Interviewer: The target is a bacterial TonB family protein: MRGGLNNRGPAASGGSGKAARSREEIELIFDRNKGRIYSLYACALRDNAELQGKLVLEFTIAPSGEVTMCRVVSSELKDPDLERKIIALVRLFRFDPKDVDSVTTTKPIDFFPA

The starting minibinder is: MSDEELLERVERRLEFNMKVIDELIEEADEFRRAGDEEQAEITQRKLFVMIDQYFELYQLKEELERRIAQ

Structure prediction before any mutation:
């Protein structure tokens, strides 16, 4: 996919003025892992059938592609065990190494029972 | 073995796998609190393997449920 105006990606603090890692790559990596995320949610639903809502994560991606921080910004789930599992999975994502500044950004994830 | 019997086995395996996931998350947190980042990273790699295996088993569970419900 090519988007001329979105080559800059989300704005991020980096201090060097280099381009930020693209939002498109971030969305691709989350989409690649969404089945894993939802399987963890399905497990949590067995223990709490009313579990649903939006979870907003904040995370930092280093130039190496490593996720160096991930935390919950807000959660309608209010299920600390599920949140902890999702955080652990996101910290294991690996983005392509790139000559970009570290970026801290957010990802909202919607959880609804099937 | 019937699809129902296989589903029961898969569900028990999913339960066991999730207990291991819970243990690995706690273990990684313990290593991190102790400042042992190397062991925390090793434990997190094991955790990813177990989550991936859980997801694979979960897909099998859904397939068996579809077969039984038809």
């Amino acid at each position: 996919m090519r988007g001329g105006l979105n080559n800059r990606g989300p704005a991020a603090s980096g201090g060097s003025g280099k381009a930020a890692r693209s939002r498109e790559e971030i969305e691709l990596i989350f989409d690649r892992n969404k089945g894993r995320i939802y399987s963890l949610y399905a497990c949590a639903l067995r223990d709490n059938a009313e579990l649903q809502g939006k979870l907003v994560l904040e995370f930092t991606i280093a130039p190496s592609g490593e996720v160096t921080m991930c935390r919950v910004v807000s959660s309608e789930l209010k299920d600390p065990d599920l949140e902890r599992k999702i955080i652990a999975l996101v910290r294991l994502f690996r983005f392509d190494p790139k000559d970009v500044d570290s970026v801290t950004t957010t990802k909202p994830i919607d959880f609804f029972p099937a | 073995m019937s699809d129902e019997e296989l589903l029961e086995r898969v569900e028990r395996r999913l339960e066991f796998n999730m207990k291991v996931i819970d243990e690995l998350i706690e273990e990684a947190d313990e290593f991190r609190r102790a400042g042992d980042e190397e062991q925390a990273e090793i434990t997190q790699r094991k955790l990813f393997v177990m989550i991936d295996q859980y997801f694979e088993l979960y897909q099998l569970k859904e397939e068996l449920e579809r077969r039984i419900a038809q």

Designer: Every structure and every verdict on binding here is computed, not measured.

Interviewer: Is the mutant with binder Ile25 to Met and Arg45 to Lys a weaker or stronger partner for the target?

Designer: Far weaker, the predictions say. Ile25, on the first helix, rests against the target's Arg84, Lys85 and Ala88, while Arg45 has no lasting contact. The mutant cannot be placed reliably, and neither substitution can be singled out.

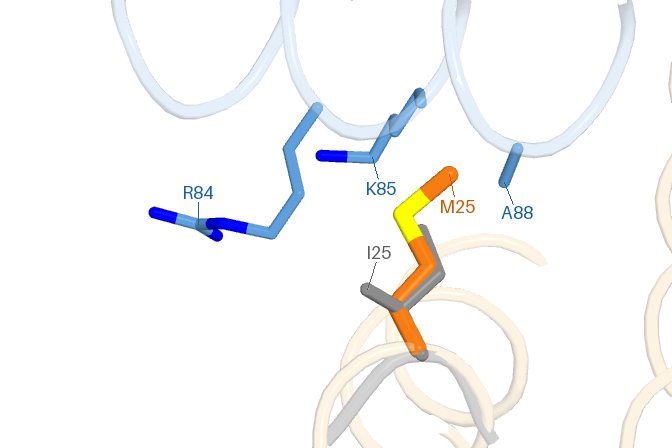
Binder Ile25 to Met, overlaid on the earlier pose near Arg84, Lys85 and Ala88, with the old side chain gray, the new one orange and target residues blue. Dashes in these pictures mark polar contacts in a single prediction; the description keeps to bonds found in a majority of the models.

Interviewer: Is Glu41 to Arg with Phe55 to Leu predicted to be the better binder?

Designer: No, predicted much worse. On the second helix, Glu41 has no stable contact and Phe55 lies against the target's Gly35 and Arg36. No dependable pose emerges, so the cause is unclear.

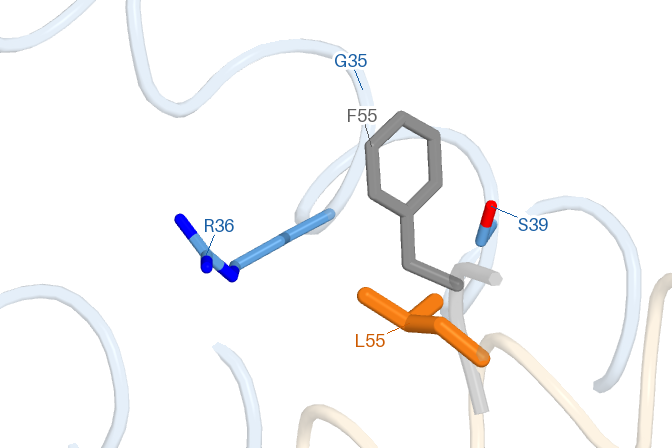
Phe55 to Leu, with target Gly35, Arg36 and Ser39.

Interviewer: Is Ile51 to Leu stronger or weaker than the running best, still the starting design?

Designer: Much stronger in the model, and it becomes the running best. Ile51, on the second helix, meets only the target's Leu89. Leucine also reaches target Arg36 and Leu40, and its backbone hydrogen-bonds to Ser39. The binder shifts, trading some contacts and bringing its Phe55 to target Tyr38 and its Gln44 to Leu92. Branching farther from the backbone probably suits this hydrophobic patch.

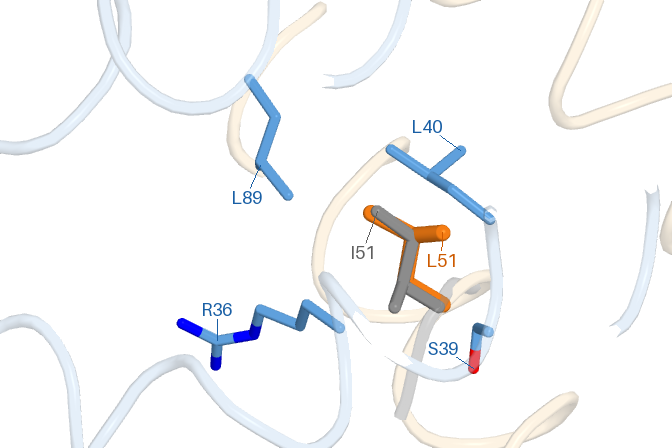
Ile51 to Leu, overlaid on the new pose, with target Arg36, Ser39, Leu40 and Leu89.

Interviewer: Does Arg32 to Trp with Tyr54 to Lys make a weaker or stronger partner?

Designer: Much weaker, it appears, with no trustworthy pose. Arg32 forms a salt bridge with the target's Glu66, though it sits near the like-charged Arg91. Tyr54 covers target Ser39 and Cys43. Losing either the bridge or the ring could matter.

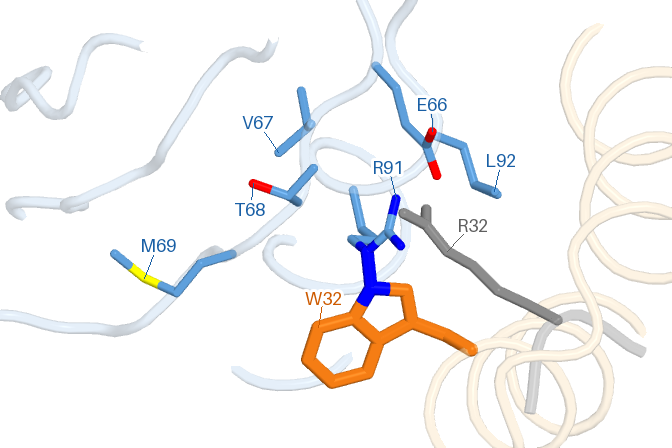
Arg32 to Trp, with target Glu66, Arg91 and Leu92.

Interviewer: Is Phe48 to Leu predicted to bind better?

Designer: No, predicted far worse. Phe48, on the second helix, spans the target's Arg36, Leu89 and Leu92, whereas leucine keeps only Arg36. The smaller side chain seems unable to cover the hydrophobic patch.

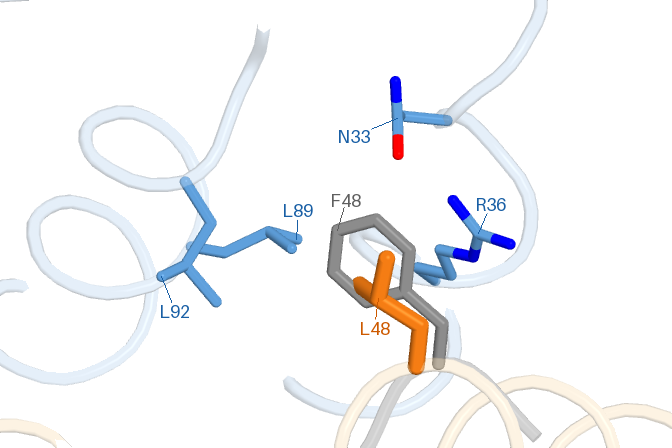
Phe48 to Leu, with target Arg36, Leu89 and Leu92.

Interviewer: Is Glu15 to Ala with Tyr58 to Val stronger or weaker than the running best?

Designer: Far weaker, as modelled. Alanine loses a faint contact with the target's Arg46. Tyr58 lies on target Tyr38 and Ala42, but valine only grazes Ser39. The binder moves, and its Phe48 leaves target Arg36 and Leu89. The lost ring is a plausible cause, but the substitutions come together.

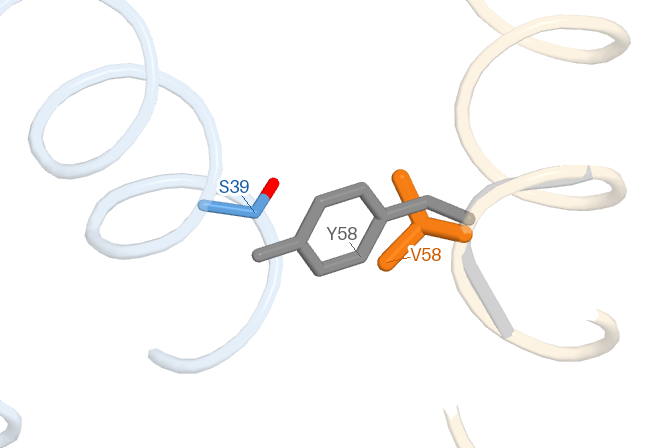
Tyr58 to Val, overlaid on the new pose, with target Ser39.

Interviewer: Does Glu11 to Asn give a weaker or stronger partner?

Designer: Apparently neither, by prediction. Glu11, on the first helix, only brushes the target's Arg46, so asparagine probably gives up little by losing that contact.

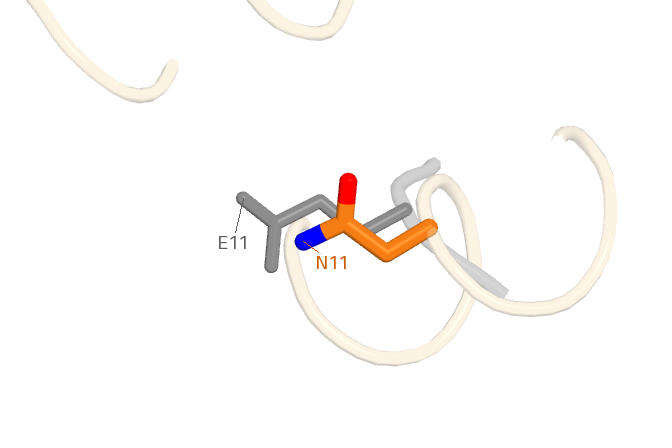
Glu11 to Asn, with no target residue close enough to draw.

Interviewer: Is Tyr54 to Thr with Phe55 to Asn predicted to be better?

Designer: No, predicted worse. Threonine keeps the target's Ser39 but loses Cys43. Asparagine keeps target Gly35 and the backbone bond to Ser39 but loses Tyr38. Together, these small polar residues probably cover too little of the target's helix.

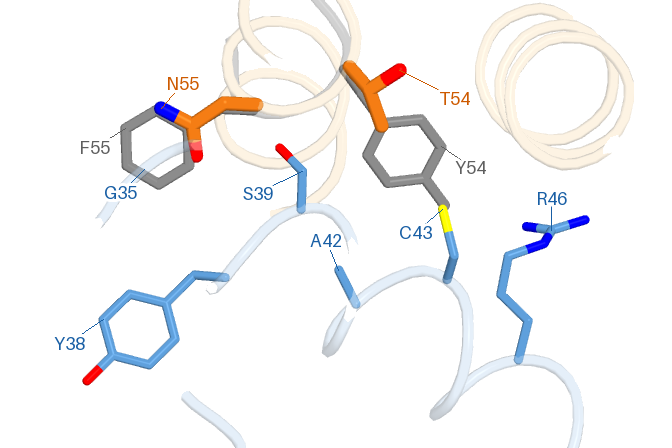
Tyr54 to Thr and Phe55 to Asn, with target Gly35, Tyr38, Ser39 and Cys43.

Interviewer: Is Glu41 to Leu with Glu62 to Leu stronger or weaker than the running best?

Designer: Stronger in the prediction, so both are carried forward. Position 41 has no steady contact either way. Glu62 skims the target's Tyr38 and Ala114, and leucine skims only Ala114. These contacts do not explain the gain or show which substitution supplies it.

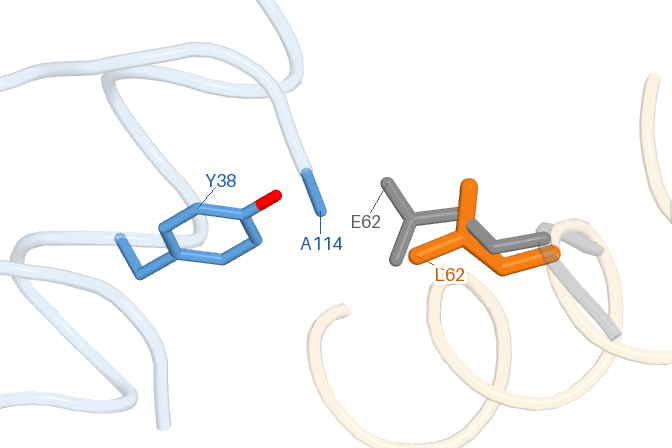
Glu62 to Leu, with target Tyr38 and Ala114.

Interviewer: Does Asp52 to Glu make a weaker or stronger partner?

Designer: Much weaker, the model suggests. Asp52 both nestles against the target's Arg36 and forms a salt bridge with it, while glutamate keeps only the bridge. The pose shifts, parting binder Gln44 from target Leu92 and binder Phe48 from Arg36. The charge is unchanged, so the extra length probably disturbs the fit.

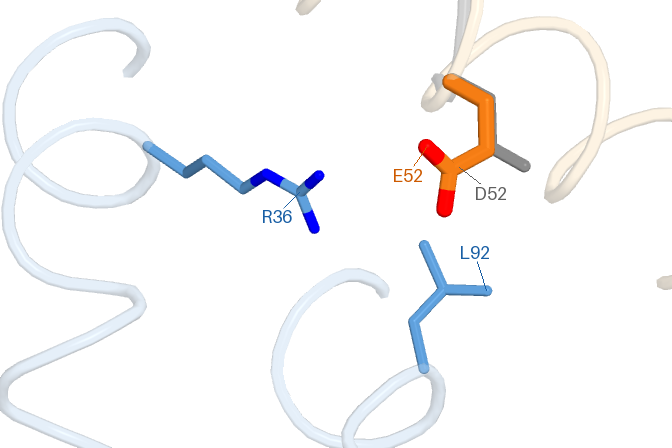
Asp52 to Glu, overlaid on the new pose, with target Arg36 and Leu92.

Interviewer: Is Glu26 to Asn predicted to be the better binder?

Designer: No, predicted comparable, and it is not kept. On the first helix, a salt bridge to the target's Arg84 becomes a hydrogen bond. A neutral polar partner seems sufficient there.

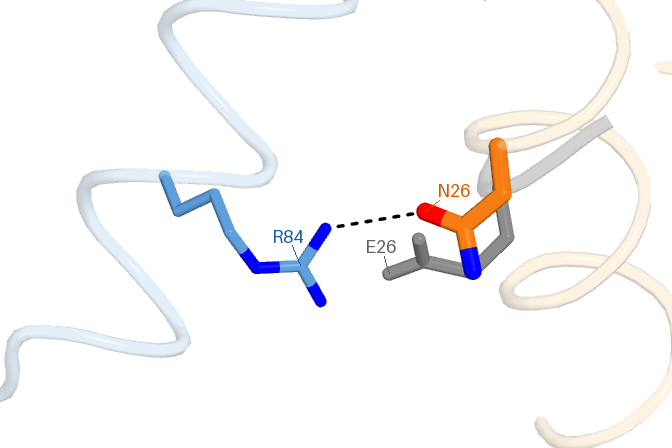
Glu26 to Asn, with target Arg84.

Interviewer: On the current running best, is Phe48 to Leu stronger or weaker?

Designer: Weaker, by prediction. Leucine again holds the target's Arg36 but loses Leu89 and Leu92. Binder Leu47 picks up Leu92, while binder Gln44 loses its hydrogen bond to that residue's backbone. A neighbor apparently cannot make up for the ring.

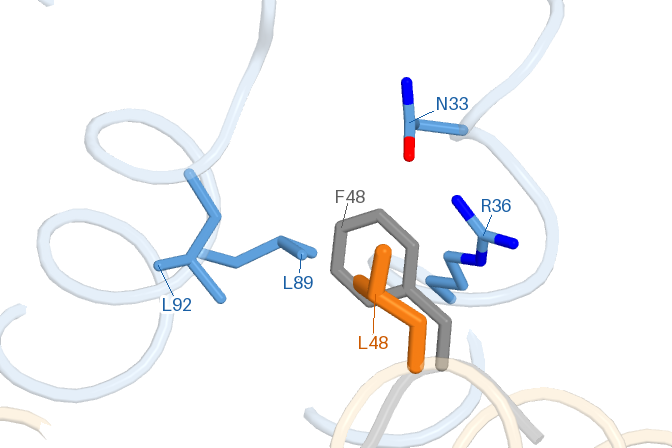
Phe48 to Leu, with target Asn33, Arg36, Leu89 and Leu92.

Interviewer: Does Glu15 to Asp give a weaker or stronger partner?

Designer: Stronger, the model indicates, and this is the new running best. Both acids form a salt bridge with the target's Arg46. With aspartate, that arginine also gains packing from binder Leu14 and hydrogen bonds from Tyr54 and the backbone of Glu11. The shorter acid may hold it where these neighbors can reach.

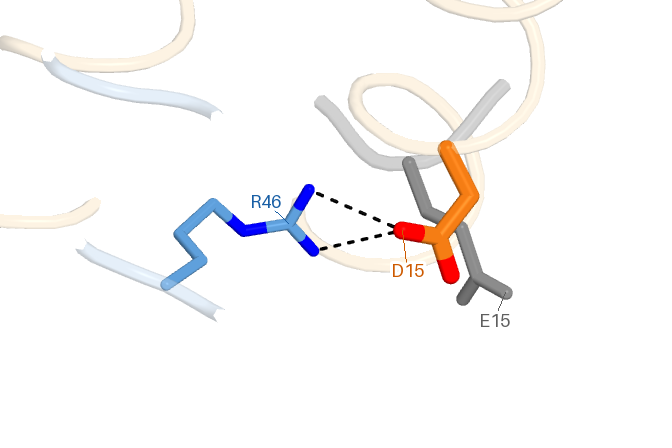
Glu15 to Asp, with target Arg46.

Interviewer: Is Glu11 to Asn with Phe55 to Leu predicted to be better?

Designer: No, predicted about equal, so neither is kept. Asparagine swaps a salt bridge with the target's Arg46 for a hydrogen bond. Leucine loses target Tyr38 but retains Gly35 and the backbone bond to Ser39. Extra packing by binder Leu51 and Tyr54 may compensate.

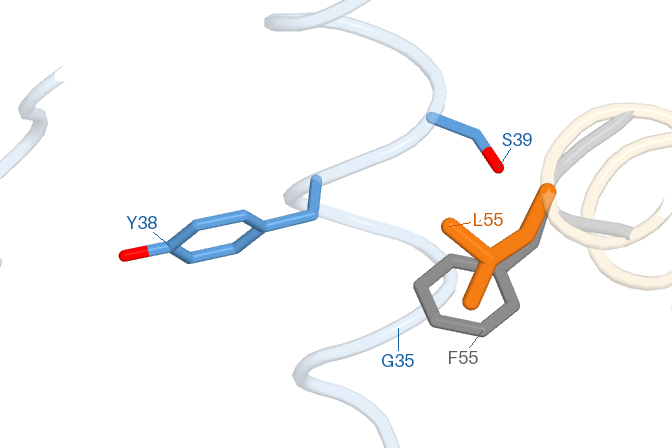
Phe55 to Leu, with target Gly35, Tyr38 and Ser39.

Interviewer: Is Glu11 to Asn with Ile25 to Met stronger or weaker than the running best?

Designer: Weaker, as computed. Asn11 keeps only the backbone bond to the target's Arg46. Methionine extends beyond target Lys85 to Ala88 and Leu89, yet binder Glu26 loses its bridge to Arg84 and binder Tyr54 its bond to Arg46. Asn11 is tolerated in other mutants, which casts suspicion on methionine without isolating it.

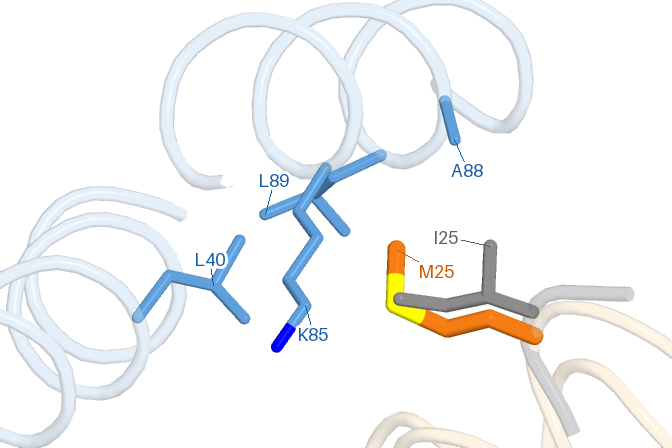
Ile25 to Met, with target Lys85, Ala88 and Leu89.

Interviewer: Does Arg32 to Lys with Phe55 to Leu make a weaker or stronger partner?

Designer: Neither, it appears from the model, and the running best stands. Arg32 now leans on the target's Arg91. Lysine does too, adding a bond to its backbone and a salt bridge to target Glu66. Leu55 preserves phenylalanine's contacts. Binder Gln44 and Phe48 slip off target Leu92, perhaps cancelling the gains.

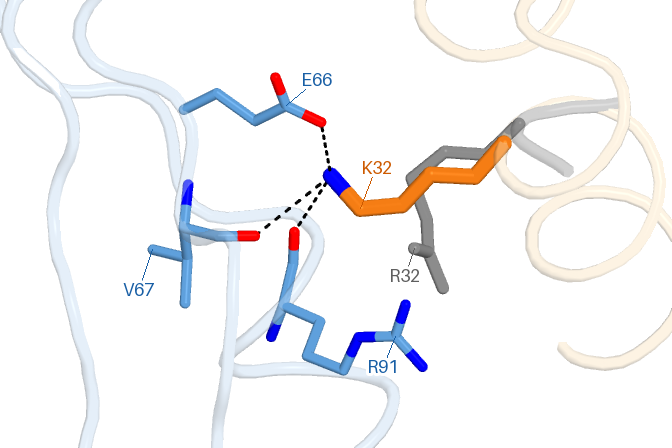
Arg32 to Lys, with target Glu66, Val67 and Arg91.

Interviewer: Is Phe55 to Tyr predicted to bind better?

Designer: No, predicted comparable. Tyrosine meets the same target residues, Gly35, Tyr38 and Ser39, and its hydroxyl seems to add nothing.

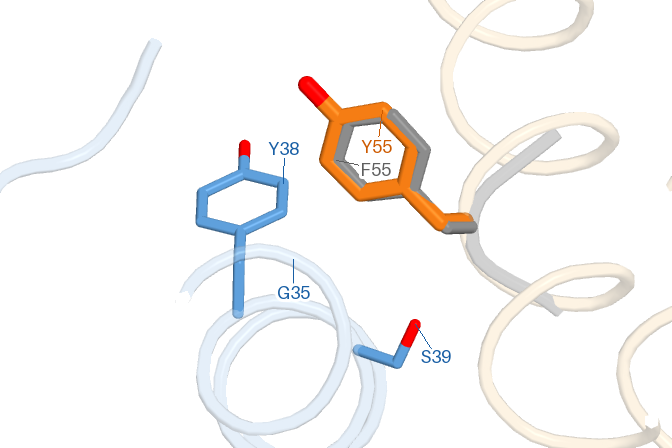
Phe55 to Tyr, with target Gly35, Tyr38 and Ser39.

Interviewer: Is Gln59 to Asn stronger or weaker than the running best?

Designer: Neither, about on par in the prediction. Gln59, late in the second helix, just grazes the target's Tyr38. The shorter amide loses that contact, which probably contributes little.

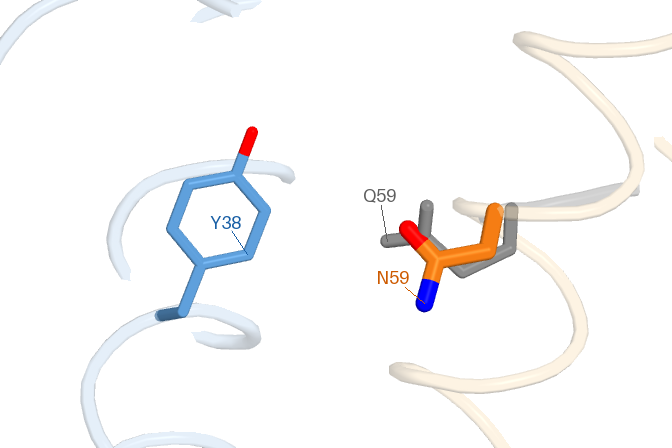
Gln59 to Asn, with target Tyr38.

Interviewer: Which design comes out best overall?

Designer: The one carrying Glu15 to Asp, Glu41 to Leu, Ile51 to Leu and Glu62 to Leu. It has a confidently modelled interface and is predicted to bind far better than the start: MSDEELLERVERRLDFNMKVIDELIEEADEFRRAGDEEQALITQRKLFVMLDQYFELYQLKLELERRIAQ

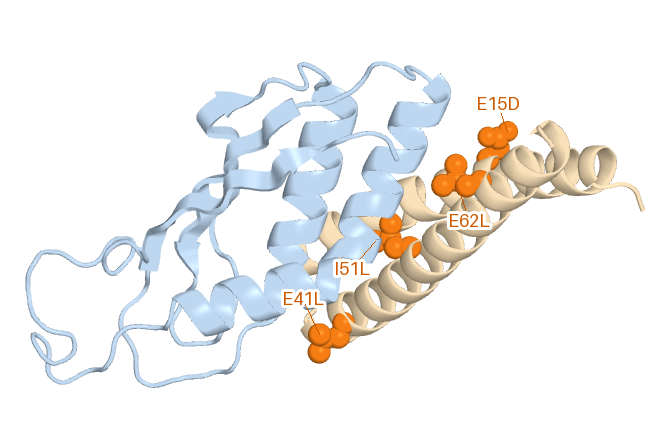
The final complex, with the target pale blue, the binder pale orange and side chains that differ from the start as orange spheres.

Interviewer: What does this target want from a binder?

Designer: The predictions favor a hydrophobic center on the binder's second helix, with Phe48 across the target's Arg36, Leu89 and Leu92, and Leu51 reaching Leu40 and Leu89. Binder Tyr54 and Tyr58 lie along the target helix from Tyr38 to Arg46 and look worth keeping, though neither is changed alone. Binder position 55 accepts tyrosine and, in the later mutants, leucine.

Around that center, they favor acids facing the target's basic residues, and length matters: aspartate is preferred to glutamate at binder position 15, facing Arg46, and at 52, facing Arg36. Binder Asp22 pairs with target Lys85 but is never varied. Binder positions 11, 26 and 59 tolerate asparagine, and the leucines at 41 and 62 help as a pair for unclear reasons.

The predictions argue against shrinking Phe48 to leucine, lengthening Asp52, or making 54 and 55 both small and polar. Less certainly, they disfavor methionine at 25, valine at 58, and tryptophan at 32 with lysine at 54.